Student: What is the target, and where is the site?

Tutor: It is a putative two-component system sensor protein from Flavobacterium frigoris, possibly just one domain. The site spans a helical stretch, a strand and nearby loops. All structures and binding effects here are a model's presumably reasonable guesses, not measurements.

Student: Here is the target: MRYILYETDNKTVFLGKEINYIKNYIELQKLRLNNIENIFINIHGETRNKYMEPLLLISFIENAFKYGTDYKGVAYVKIKITITDAILDF

And here is the starting minibinder: MRVESRLRIELRSGSTLTLIIVLAYPPAPEEERRRQRRRARRFSRGELRNAERVARAMGGRLRELLLAAEEDGRRRIVKELRRPPRRSQ

Folding the sequences together gives this model.
């Protein structure tokens, strides 16, 4: 199932901070897991001067590891984050 | 087996953030499938089925999080048509 979200709230954080928090979380998961050969992380795009709702992405990342890790500590998780800039209409 | 979830967020700057999460067991060669079946005799079928059910639940959890955010009044949700899951890939 796919969803599109439109932010309507002014409570935001710098996007780069959220991305760094996600990267740190993933590195901590790699330290706790028994097999990380099937974890793939791909983050593309410009984060400067961009803001988003805090803790939104990390919630999905936490769930990905919760549901993508088996009882033996083997993770099968691919995560791709792409930030696409708007095209200015002149 | 593969479960794919996709979330698209429209930022105030007009930029789009796309998050794709795939929970995937790698496809196994025929020889590897035979080894996995022999190892599976050492694991309960309930444990293996639970791991598969958990991988499928990711889409349901995403929906719960989006509905909670919509109820809080922070986001508009536009539902898109779901692609059928790929059975053998």

What does the first trial, L19Y in the binder's second strand, do?

Tutor: Predicted binding is weaker than for the start, our initial reference, meaning the best design so far. Neither docks reliably, so contacts cannot say why.

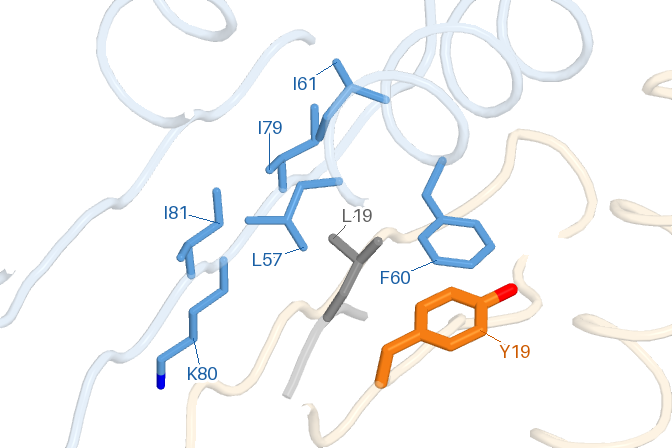
L19Y is shown near target Phe60, Ile61 and Ile81, with the old side chain gray, the new one orange and target residues blue. These views use one predicted model apiece and draw its polar contacts as dashes; the text counts only contacts that most of the models share.

Student: What about R6Y, in the first strand?

Tutor: Computed binding goes down. An aromatic ring replaces a positive charge, and there is still no dependable pose to interpret.

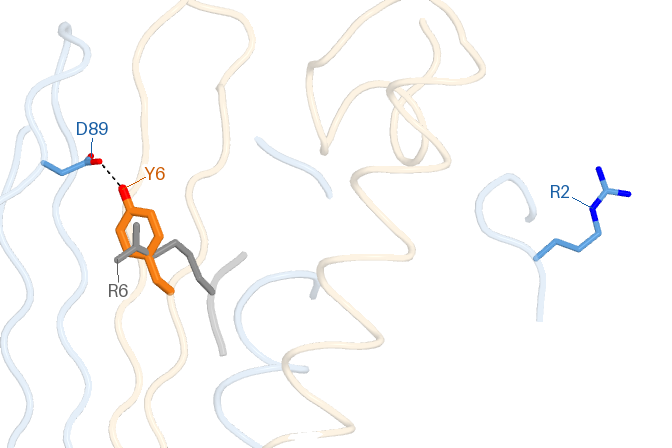
R6Y is shown with target Arg2 and Asp89.

Student: And L11I, further along that strand?

Tutor: It is predicted to impair binding. The side chain now branches closer to the backbone, and the binder's placement stays uncertain.

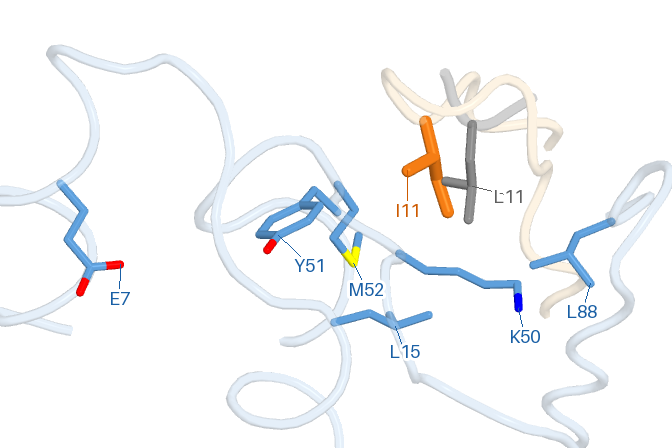
L11I appears near target Lys50, Tyr51 and Met52.

Student: How does F43D, in the first helix, fare?

Tutor: Predicted binding is stronger, and this becomes the reference. The binder now has a defined pose, yet its Asp43 makes no lasting contact with the target, so the benefit may be indirect.

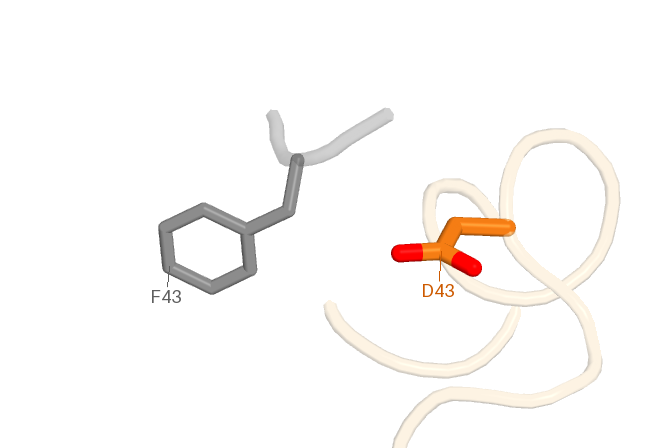
F43D is shown with the old binder laid onto the new pose.

Student: What does A24L do in the second strand?

Tutor: It is computed to be unfavorable. Binder Ala24 has a backbone hydrogen bond with target Tyr76, and with leucine the docking becomes uncertain. Leucine could make the same bond, so that contact does not explain the loss.

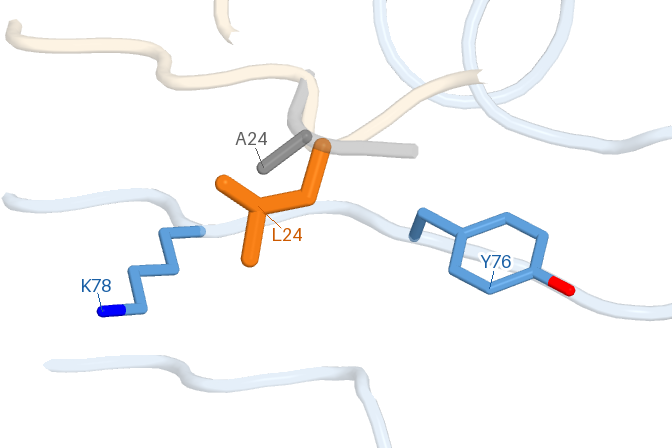
A24L is shown with target Tyr76 and Lys78.

Student: And R6T, S13G and G14D together?

Tutor: Computed binding goes down. Binder Arg6 pairs through its backbone with target Met1 and Tyr3, while Ser13 and Gly14, where the binder turns into its second strand, only graze the target. The pose is no longer clear, and no single mutation can be blamed.

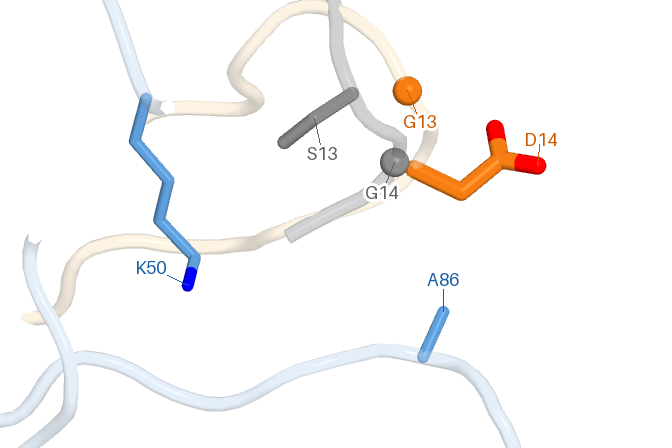
G14D and S13G appear with target Lys50 and Ala86.

Student: What about S13R, R61N and R76V?

Tutor: Predicted binding is much weaker, with no settled pose. Binder Arg61, in a loop, hydrogen-bonds to target Ser59, which the shorter asparagine may not reach. Binder Arg13 might also repel target Lys50, whereas binder Arg76 has no consistent contact to lose.

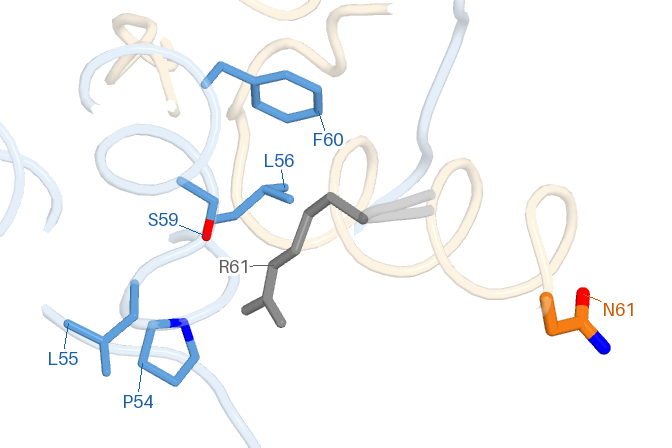
R61N is laid onto the earlier pose, near target Leu56, Ser59 and Phe60.

Student: How do S13D, I21S and A24L fare?

Tutor: Computed binding goes up sharply, and all three enter the reference. Binder Asp13 forms a salt bridge with target Lys50, though it sits near the like charge of target Asp85. Binder Leu24 keeps the backbone bond to target Tyr76 and also rests against that residue. Binder Ser21 only brushes the target, where isoleucine leaned on target Phe60 and Ala64.

Student: Why would A24L behave differently here?

Tutor: The pose shifts, so its setting differs, or the other mutations may outweigh it. Binder Asp43 now meets target Tyr67, for example, while binder Val54 leaves it. The credit belongs to the set.

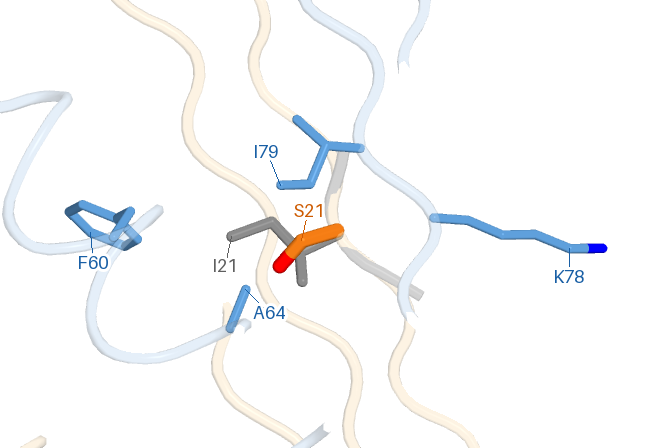
I21S is shown with target Phe60, Ala64, Lys78 and Ile79.

Student: What does A57V do in the first helix?

Tutor: The design is far less likely to bind, by the model. Binder Ala57 nestles against target Leu56, and with valine the pose becomes unreliable. The branched side chain may crowd that spot, and it suits a helix less well.

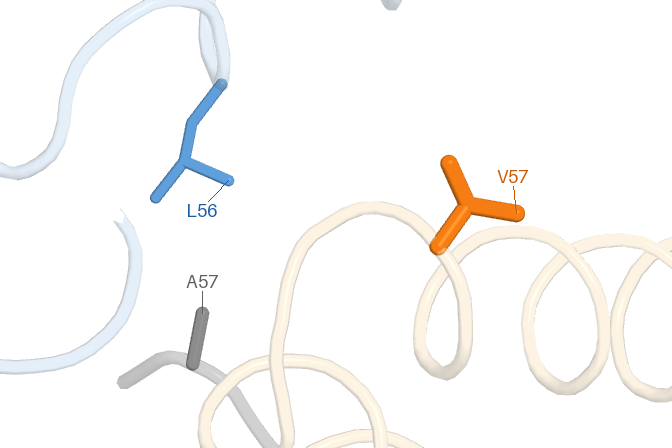
A57V is laid onto the earlier pose beside target Leu56.

Student: And L24D?

Tutor: It is predicted to impair binding severely, leaving the docking unresolved. Binder Leu24 offers target Tyr76 both a backbone bond and a nonpolar surface. Aspartate is charged and a poor strand former, so it plausibly undermines both.

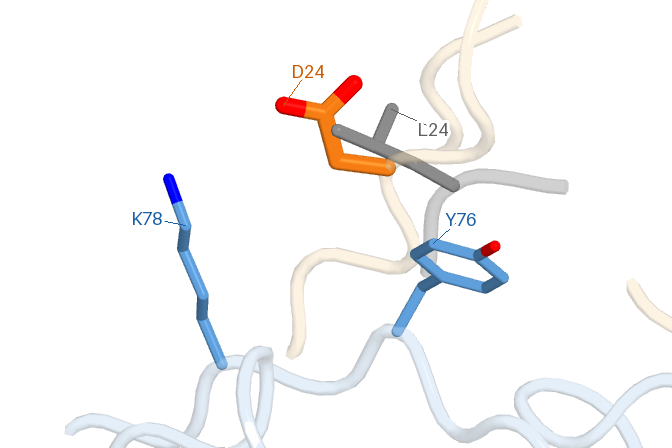
L24D appears with target Tyr76 and Lys78.

Student: What happens with D43F, which restores the starting residue?

Tutor: Predicted binding is much stronger, making this the reference. Binder Asp43 touched only target Tyr67, whereas Phe43 lies against target Asn63, Ala64 and Tyr67, with a backbone hydrogen bond to Asn63. Binder Arg39 and Arg42 also settle onto that tyrosine, and binder Leu19 trades target Leu57 for Ile61.

Removing this phenylalanine helped earlier, so its value seems to depend on context. The intervening mutations and shifted pose probably give the ring a surface to cover.

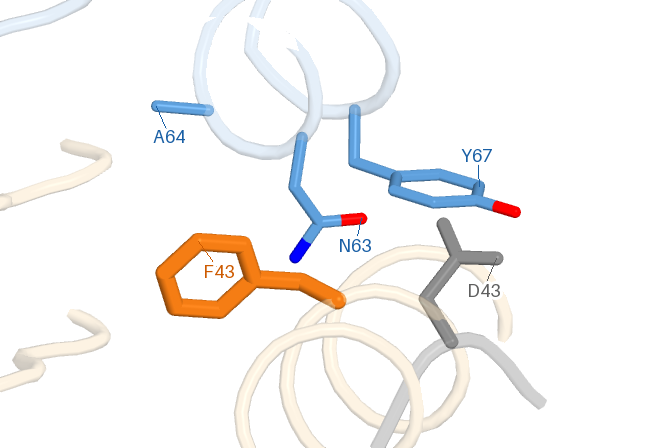
D43F is shown with target Asn63, Ala64 and Tyr67, the old binder laid onto the new pose.

Student: What about R12K, T18I and R53K?

Tutor: Computed binding drops steeply, and the pose is in doubt. In the reference, binder Arg12 forms a salt bridge with target Glu53, and binder Thr18 pairs backbones with target Thr82. Binder Arg53 lies on target Leu56 and hydrogen-bonds to target Ser59. Lysine keeps arginine's charge without its bonding geometry, which may matter, but the trial cannot separate the three mutations.

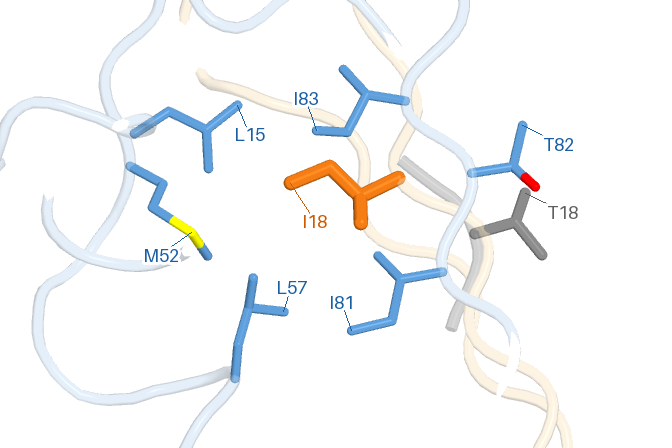
T18I appears near target Ile81, Thr82 and Ile83.

Student: And R12Y, R39Y and V54T?

Tutor: They are computed to be very unfavorable, with no clear docking. Besides giving up the salt bridge at binder position 12, they remove Arg39, which hydrogen-bonds to the backbone of target Lys66, Tyr67 and Thr69. Threonine also puts a hydroxyl where binder Val54 meets target Leu56 and Phe60, a possible cost on so nonpolar a patch.

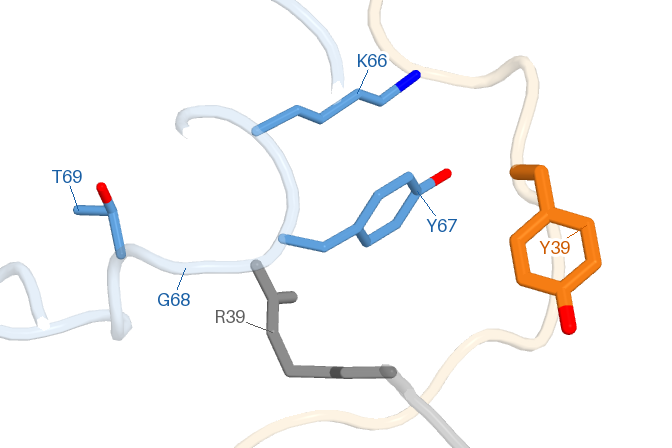
R39Y is laid onto the earlier pose, near target Lys66, Tyr67, Gly68 and Thr69.

Student: How do R12I, Y25W and R39L compare?

Tutor: Predicted binding is about the same, so the reference stays. Binder Ile12 loses the salt bridge. Binder Trp25 rests on target Tyr76, where Tyr25 bonded to the backbone of target Tyr67. Binder Leu39 still touches Tyr67 but lacks arginine's hydrogen bonds. So neither arginine looks indispensable, although the new packing may offset their loss.

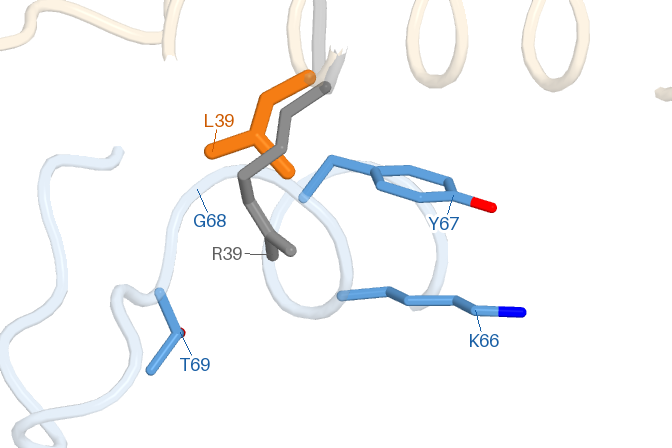
R39L is shown with target Lys66, Tyr67, Gly68 and Thr69.

Student: What do L7G, L19I and F43Y do?

Tutor: They make the design much less likely to bind, by the model, and its placement turns uncertain. Binder Leu7 covers target Phe60, and binder Leu19 meets target Phe60, Ile61 and Ile81. Glycine removes one side chain, isoleucine reshapes the other, and tyrosine adds a hydroxyl to the ring beside target Ala64. Any of these could spoil the fit.

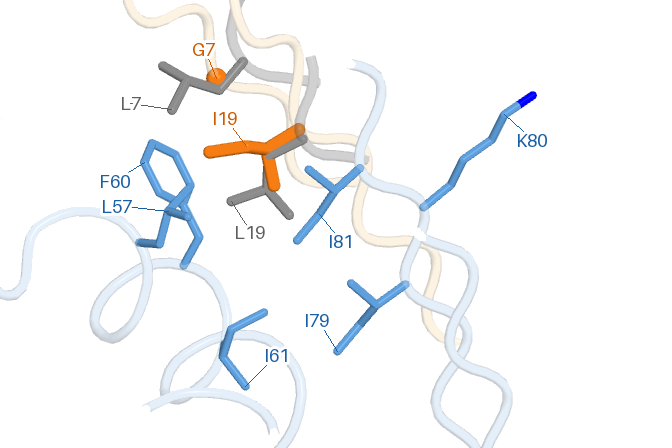
L19I and L7G appear near target Phe60, Ile61 and Ile81.

Student: And N50I, in the first helix?

Tutor: Computed binding holds roughly level, and the mutation is not kept. Binder Asn50 hydrogen-bonds to the backbone of target Ser59. Isoleucine loses that bond, stays against target Ser59 and Phe60, and reaches target Asn63, perhaps an even trade.

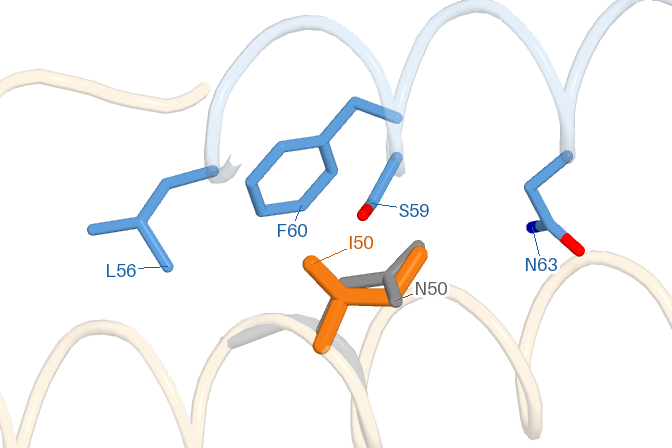
N50I is shown with target Leu56, Ser59, Phe60 and Asn63.

Student: What about L11M?

Tutor: Predicted binding is far weaker, with no trustworthy pose. Binder Leu11 lies against target Lys50, which hardly explains so large an effect. Isoleucine also fared worse in the starting design, so leucine's shape may matter here.

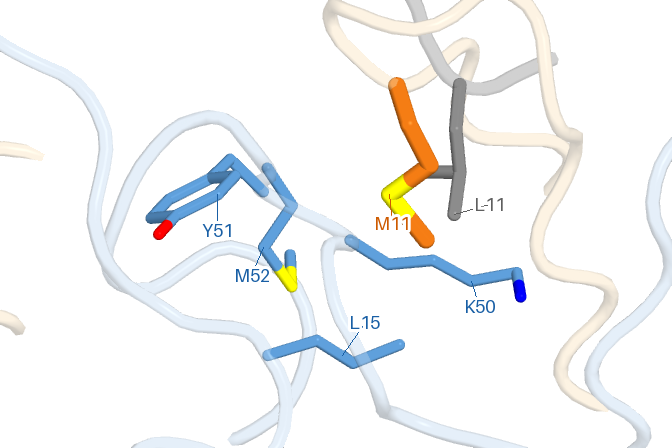
L11M appears with target Leu15, Lys50, Tyr51 and Met52.

Student: Which design is best overall?

Tutor: The one carrying S13D, I21S and A24L, with Phe43 restored. Its predicted binding is far stronger than the start's, and its interface is confidently modelled: MRVESRLRIELRDGSTLTLISVLLYPPAPEEERRRQRRRARRFSRGELRNAERVARAMGGRLRELLLAAEEDGRRRIVKELRRPPRRSQ

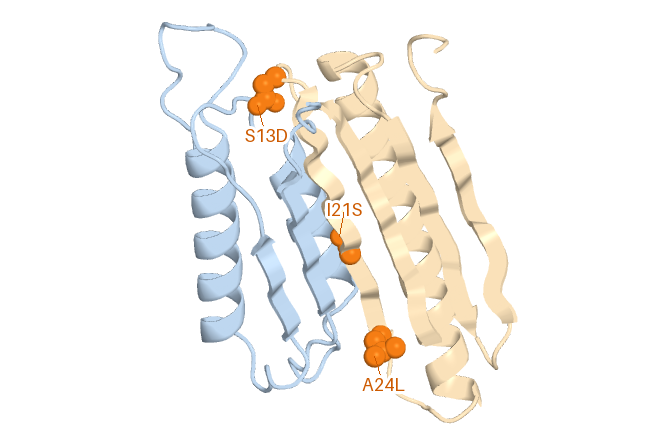
The whole complex is shown with the target pale blue, the binder pale orange and side chains that differ from the start as orange spheres.

Student: So what does this target want from a binder?

Tutor: The predictions favor a strand whose backbone, at binder positions 16, 18, 20, 22 and 24, pairs with the target from Thr84 to Tyr76. Beside it they favor nonpolar side chains: binder Leu7, Leu17, Leu19 and Val54 over the patch around target Leu56, Phe60 and Ile81, and, in this pose, binder Phe43 against target Ala64 and Tyr67.

They also favor small alanine at binder position 57, leucine at 11, and Asp13, Ser21 and Leu24 as a set, with the aspartate facing target Lys50. Binder position 50 accepts asparagine or isoleucine, and positions 12, 25 and 39 tolerate at least one nonpolar combination.

The predictions argue against aspartate at binder position 24, valine at 57, methionine at 11, and disturbing several central nonpolar residues at once. They also suggest retesting a mutation when the pose shifts, since the same side chain can fare differently in new surroundings.